# Side-chain requirements for a nanobody against Chitinophaga skermanii thioredoxin

The site on Chitinophaga skermanii thioredoxin poses a problem of mixed chemistry. A tryptophan and other nonpolar groups lie among charged side chains and exposed backbone, so a binder must cover oily surface without leaving polar groups buried and unpaired. The binder here is a 117-residue nanobody. All structures and effects described come from computation, not experiment.

Target sequence: MIFVTSDNRFESDVLYVDKLVLVDVVAEWCRPCKEMRPIMEELAKTFAGKLIVGLIDLDSNPKTAKHYKIHSIPTFLLFKNGKLVEKIVGAHPMAEFVKHIEKHGSV

Starting nanobody: QVQLQESGGGLVQPGGSLRLSCAASGSDVSLYVVGWYRQAPGKQREPVAISLPDGSTKYAEPVKGRFTISRDNAQNKVYLQMNSLKPEDTAVYYCWLHDEYTGEISWGQGTQVTVSS

Predicted starting complex, target first:
């Protein structure tokens, strides 16, 4: 299950979570972002109980985009205990995300 | 490295028209998602018009029917035709590109549009 977050909800949805949180930064006009959605859903399923996967729209959430200096989409922000531990720029195969998640996977 | 330069902004009366131009260098605009954002003083930057490489376009609701985005691939330019301008359209207008392969977004420096009654 992929949740949708926003500038107003980011703190509670992402930062105050005691699991790994992977946030997919996207926009409606971004075709590679849409192509990555099945991989994000598979990651949420594969790592259920350990990883929460979220989505934030760049255009409607400029405060979060500015704060994390989002200059490319898709961009994926991996948080552990409220701290950004990985910033993954661009589309990647699922194996690349699995590597990052397992690197930080003890909670 | 893609560089973008906007032009065509200025002061215009309500009901008037302007055509913004965006010249790109360092890459071929035909390969990119291109568009225009605007930012009014004290407000967040917002999308205005988007053109996809397949020729499809999208417009923000407040500008539908009044603004038209277009491309001139031969001159490597993107245009925004703005008709029936309103004071609410006053903003700095930014041209941008999105490279679908790298994910990168490139921005121009912006051009001021002022619609004054």
């Amino acid at each position: 299950m992929i949740f949708v977050t926003s500038d107003n909800r980011f703190e509670s949805d992402v930062l105050y979570v005691d699991k790994l949180v992977l946030v997919d930064v996207v926009a409606e006009w971004c075709r590679p972002c849409k192509e990555m959605r099945p991989i994000m859903e598979e990651l949420a399923k594969t790592f259920a109980g350990k990883l929460i996967v979220g989505l934030i729209d760049l255009d409607s959430n400029p405060k979060t985009a500015k704060h994390y200096k989002i200059h490319s989409i898709p961009t994926f922000l991996l948080f552990k205990n409220g701290k950004l531990v990985e910033k993954i720029v661009g589309a990647h195969p699922m194996a690349e995300f699995v590597k990052h998640i397992e690197k930080h996977g003890s909670v | 490295q893609v560089q973008l330069q906007e032009s065509g902004g200025g002061l215009v009366q309500p009901g008037g028209s302007l055509r913004l131009s965006c010249a790109a260098s360092g890459s071929d605009v035909s390969l990119y998602v291109v568009g225009w954002y605007r930012q009014a003083p004290g407000k967040q930057r917002e999308p205005v018009a988007i053109s996809l490489p397949d020729g499809s376009t999208k417009y923000a609701e407040p500008v539908k029917g009044r603004f038209t985005i277009s491309r001139d691939n031969a001159q490597n330019k993107v245009y925004l035709q703005m008709n029936s301008l309103k004071p609410e359209d006053t903003a700095v207008y930014y041209c941008w590109l999105h490279d679908e392969y790298t994910g990168e977004i490139s921005w121009g420096q912006g051009t001021q549009v002022t619609v004054s009654s």

Numbering is sequential along each chain and follows no antibody scheme. Residues belong to the nanobody unless labelled as the target's. Each candidate is compared with the parent sequence, the best design at that point.

In the starting model, I50, W96, H98 and I105 surround target W29. H98 and G103 hydrogen-bond to the backbone of target I73, and I105 to that of target H71. Salt bridges join K58 to target E28 and E100 to target R31, while framework residues Y37, Q44 and P47 meet the patch formed by target D59 and P62.

## CDR3 around the target tryptophan

Binding is first examined for E100D/I105W, and the prediction is a large loss relative to the parent sequence. In the parent, E100 pairs with target R31 and I105 rests against target W29, but the candidate cannot be placed reliably on the target. Tryptophan may be too bulky at position 105, although the two substitutions are not tested separately. The pair is discarded.

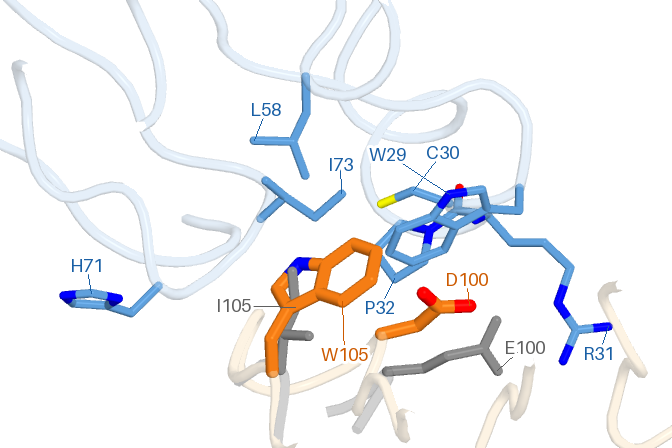
E100D/I105W laid onto the earlier design's pose, with old side chains gray, new ones orange and target residues, including W29, R31 and H71, blue. Throughout, dashed lines are the polar contacts of just the one model drawn; a bond that most other predictions lack is treated as absent in the text.

The expectation for H98F/E100D is that it strengthens binding. F98 gives up the histidine's hydrogen bond to target I73, but still lies against target W29 and I73 and also reaches target C30 and P32. D100 keeps the salt bridge to target R31 while losing contact with target P32. Elsewhere, Q44 gains contact with target K63, Y37 loses its hydrogen bond to target D59, and K58 no longer sits near the like-charged target K34. Fuller coverage of a nonpolar patch plausibly helps, though neither substitution can be credited alone. This candidate becomes the parent sequence.

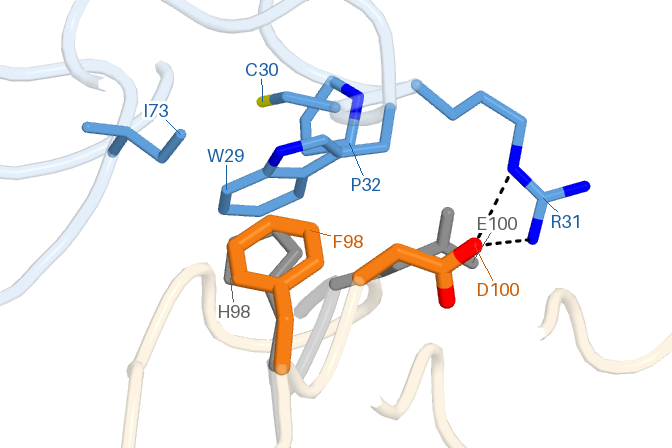
H98F/E100D with target W29, C30, R31, P32 and I73.

As for W96Y, this candidate is predicted to bind the target far more loosely. W96 lies against target W29, whereas the tyrosine variant has no dependable binding geometry. The contacts do not explain so large an effect from exchanging one aromatic residue for another.

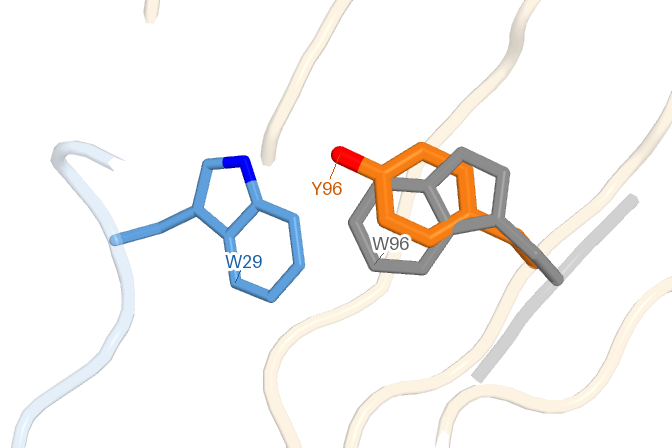
W96Y with target W29.

For variant W96R, predicted affinity is similar to that of the parent sequence. Arginine also contacts target W29, as its flat, positively charged end is well suited to do. Y37 and P47 gain contacts with target D59, while I105 loses its contact with target W29. These changes may offset one another, and W96 stays.

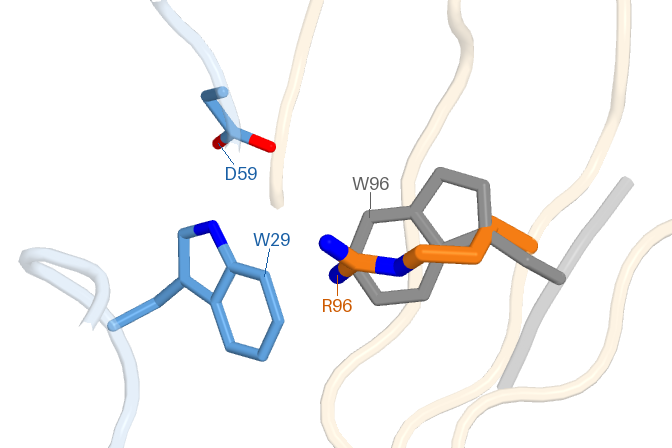
W96R with target W29 and D59.

Against the target, F98D is predicted to make a far worse binder. The ring that covers target W29, C30, P32 and I73 is removed, and no convincing complex emerges. A short carboxylate probably pays heavily for shedding water in such nonpolar surroundings.

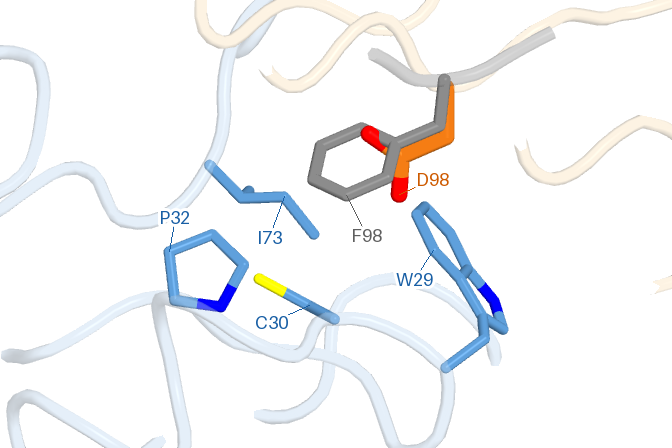
F98D laid onto the earlier design's pose, with target W29, C30, P32 and I73.

## CDR3 along the target backbone

As a variant of the parent sequence, G103D is computed to be a much weaker binder. G103 forms a backbone-to-backbone hydrogen bond with target I73, but with aspartate the nanobody's placement becomes uncertain. A likely cause is an unpartnered charge near target P32, G90 and A91.

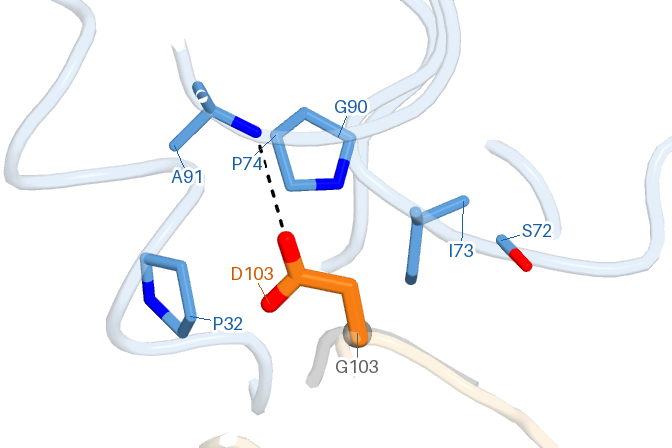
G103D with target P32, S72, I73, P74, G90 and A91.

When binding is examined for G103F, the result is a predicted gain over the parent sequence. The backbone hydrogen bond survives, and the new ring settles against target P32, G90 and A91. I105 also gains contact with target I73. Position 103 thus appears to have room for a large nonpolar side chain that covers surface glycine leaves bare. G103F is carried forward.

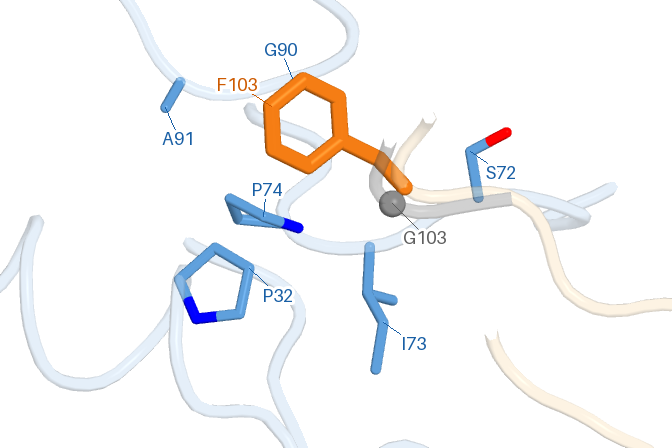
G103F with target P32, S72, I73, P74, G90 and A91.

## CDR1, CDR2 and the interface salt bridges

P53I is expected to leave binding essentially unchanged. Neither proline nor isoleucine at this CDR2 position makes a lasting contact with the target, consistent with the lack of effect. The parent sequence keeps P53.

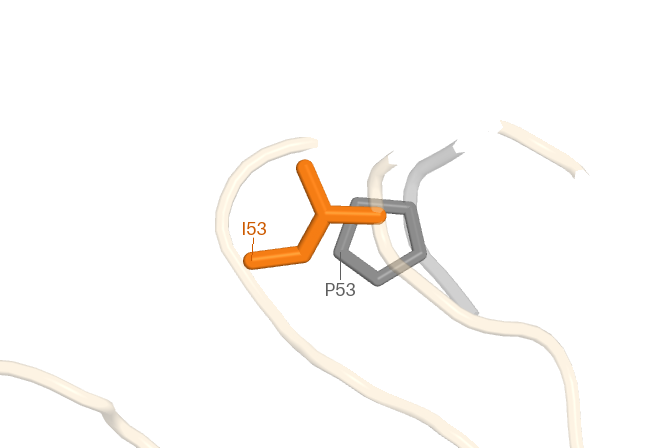
P53I, with no target residue close enough to be drawn.

With D28S, the nanobody is predicted to bind about as tightly as the parent sequence. This CDR1 position has no persistent target contact before or after, so removing its charge seems to matter little. The substitution is not adopted.

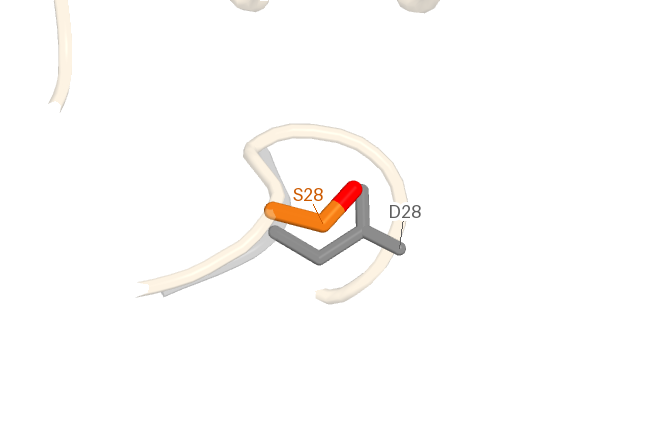
D28S, with no target residue near enough to appear.

For variant K58N/F98N, computed affinity is far lower than that of the parent sequence. The substitutions remove both the charge that pairs with target E28 and the ring that spans target W29, C30, P32 and I73, and the model finds no trustworthy arrangement. The result echoes F98D, but the share due to K58N is unknown.

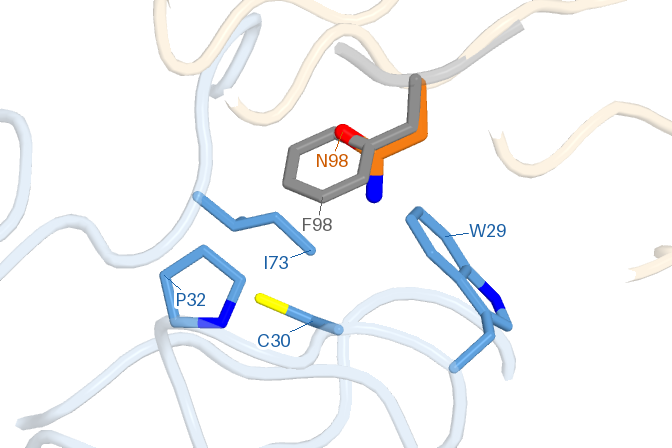
F98N laid onto the earlier design's pose, with target W29, C30, P32 and I73.

D100G makes for a worse binder in the prediction. In the current parent, D100 forms a salt bridge with target R31 and also lies against target P32, whereas glycine only grazes that proline. Lost attraction and a more flexible loop could both contribute.

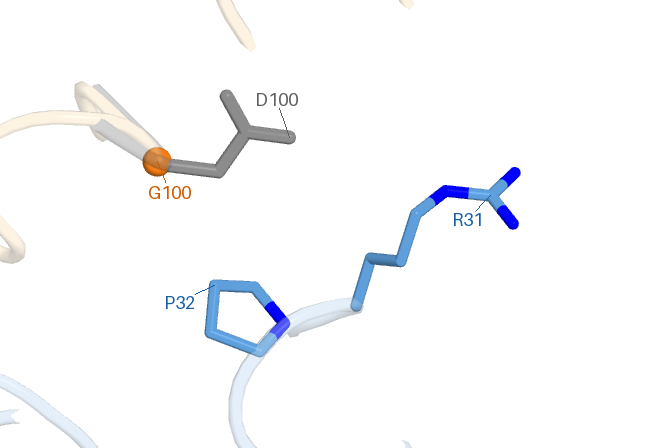
D100G with target R31 and P32.

Relative to the parent sequence, V33I is modelled as a far weaker binder. Both valine and isoleucine at this CDR1 position touch target W29, so the contacts do not account for the loss. The space beside the target tryptophan may be too tight for an extra carbon.

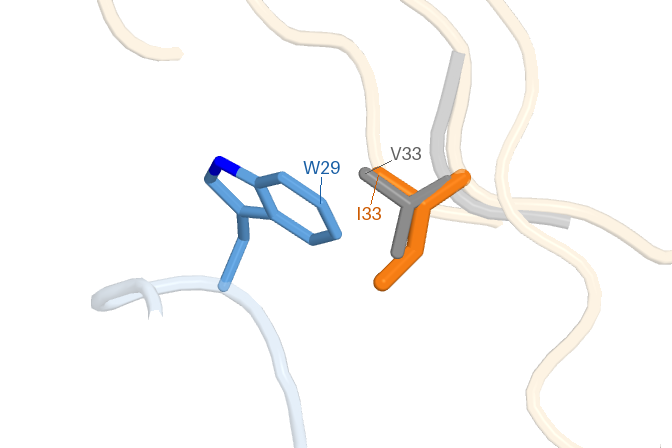
V33I with target W29.

## The nonpolar patch and its rim

Examination of F103I gives a predicted loss of binding relative to the parent sequence. Isoleucine preserves the backbone hydrogen bond and the contact with target P32, but trades target G90 and A91 for target S72, I73 and V89. The flat ring presumably fits this surface better than a branched chain does.

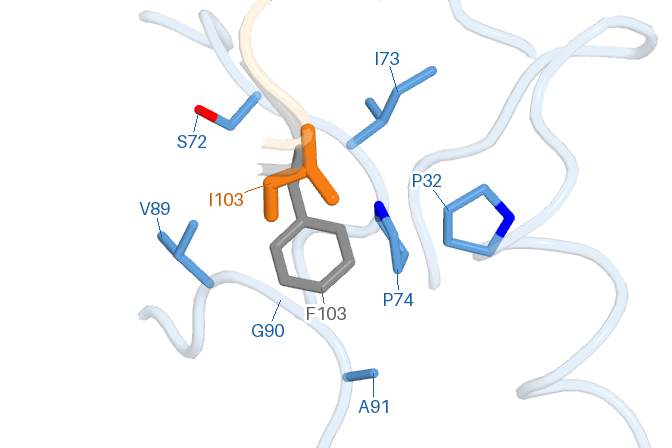
F103I with target P32, S72, I73, V89, G90 and A91.

The expectation is that F98W weakens binding. Tryptophan touches the same target residues as phenylalanine and adds a hydrogen bond to the backbone of target I73. Nearby, F103 gains contact with target I73 and P74, but D100 loses target P32 and I105 loses target I73. The larger ring may displace its neighbors at a cost that the new bond does not repay.

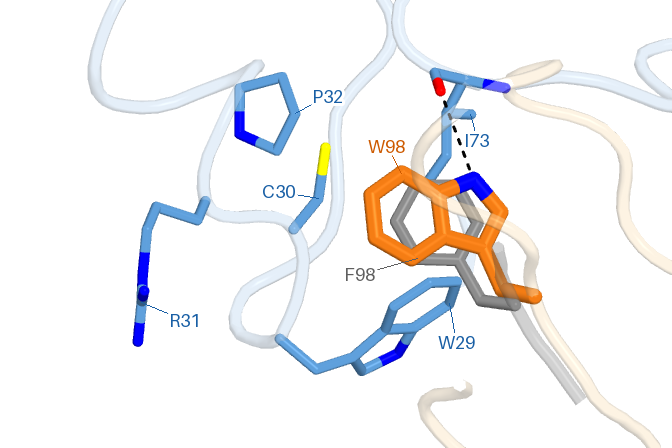
F98W with target W29, C30, R31, P32 and I73.

As for L52R/F103G, the candidate is predicted to bind far more loosely. L52 rests on target W29, whereas R52 only brushes target E28 and W29. G103 retains the backbone hydrogen bond but uncovers target P32, G90 and A91. Undoing G103F probably explains part of the loss, and poorer packing at position 52 may add to it.

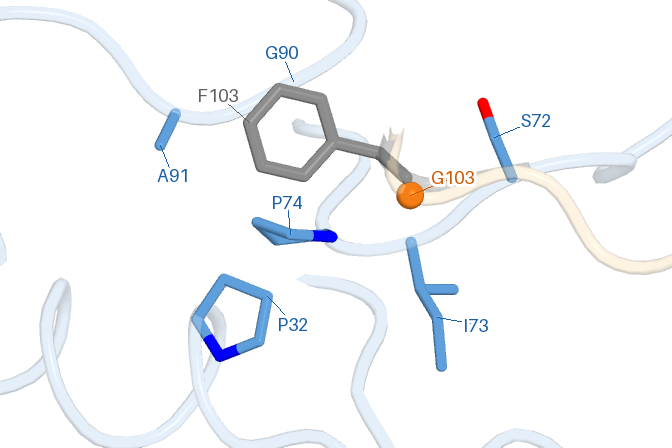
F103G with target P32, S72, I73, P74, G90 and A91.

For variant D100Y, modelled affinity is much lower than that of the parent sequence. Tyrosine lies against target R31 and P32 but cannot form the aspartate's salt bridge, and I105 loses contact with target I73. Neutral bulk appears to be a poor substitute for an acid here.

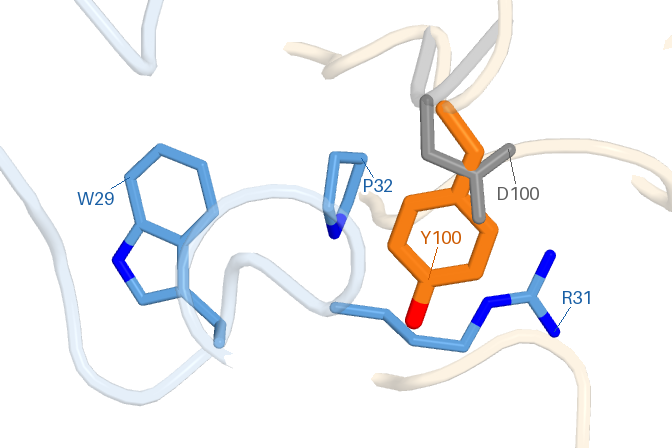
D100Y with target W29, R31 and P32.

Against the target, I50V/W96F/D100A is computed to make a worse binder. The smaller V50 and F96 still touch target W29, and P47 gains contact with target D59. A100 keeps contact with target P32 but loses the salt bridge to target R31. The missing charge is a plausible cause, although its effect cannot be separated from the other two substitutions. None is retained.

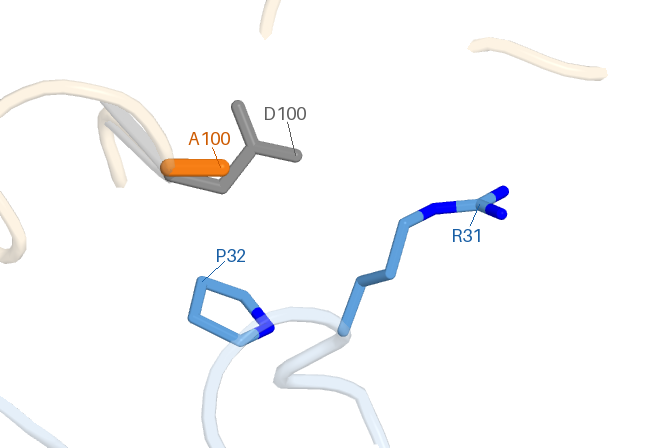
D100A with target R31 and P32.

As a variant of the parent sequence, P53I/D100E/E104L is predicted to be a stronger binder. Position 53 still has no lasting target contact, and P53I alone is neutral. E100 lies against target R31 and P32 without the aspartate's salt bridge, though it retains a negative charge. L104, like the glutamate it replaces, only skims target H71 and S72. The contacts do not explain the gain, and all three substitutions are carried forward together.

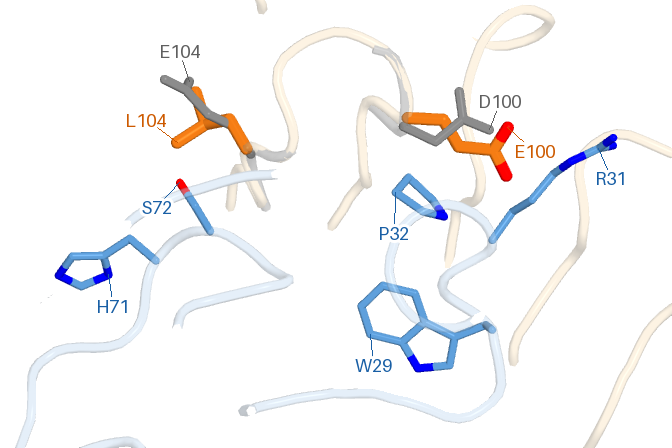
D100E/E104L with target W29, R31, P32, H71 and S72.

## The interface as a whole

This last candidate is the best overall and is predicted to bind far better than the starting nanobody. Its net substitutions are P53I/H98F/G103F/E104L, since position 100 has returned to glutamate.

Final nanobody: QVQLQESGGGLVQPGGSLRLSCAASGSDVSLYVVGWYRQAPGKQREPVAISLIDGSTKYAEPVKGRFTISRDNAQNKVYLQMNSLKPEDTAVYYCWLFDEYTFLISWGQGTQVTVSS

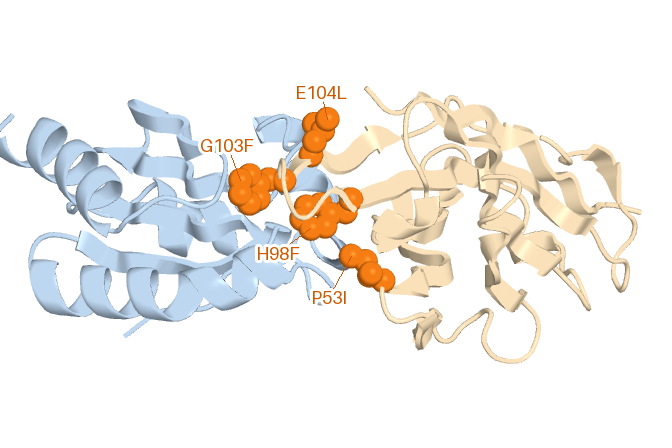
The final complex, with the target pale blue, the nanobody pale orange and side chains that differ from the start as orange spheres.

The predictions favor a close-fitting, largely nonpolar enclosure for target W29, formed by V33, I50, L52, W96, F98 and I105, with arginine tolerated at position 96. Phenylalanine is the preferred residue among those tried at both 98 and 103, where the rings flank target P32. The backbones of F103 and I105 pair with target I73 and H71, respectively, and framework residues Y37 and Q44 add contacts with target D59, P62 and K63. An acidic residue is favored at position 100, beside target R31, even though the final model shows no salt bridge there.

The predictions disfavor aspartate at 98 or 103, tryptophan at 98, isoleucine at 33 or 103, tyrosine at 96 and removal of the acid at 100. I105W, L52R, K58N and F98N are suspect, but appear only in combinations. The single substitutions at 28 and 53, which lack steady target contacts, make little difference.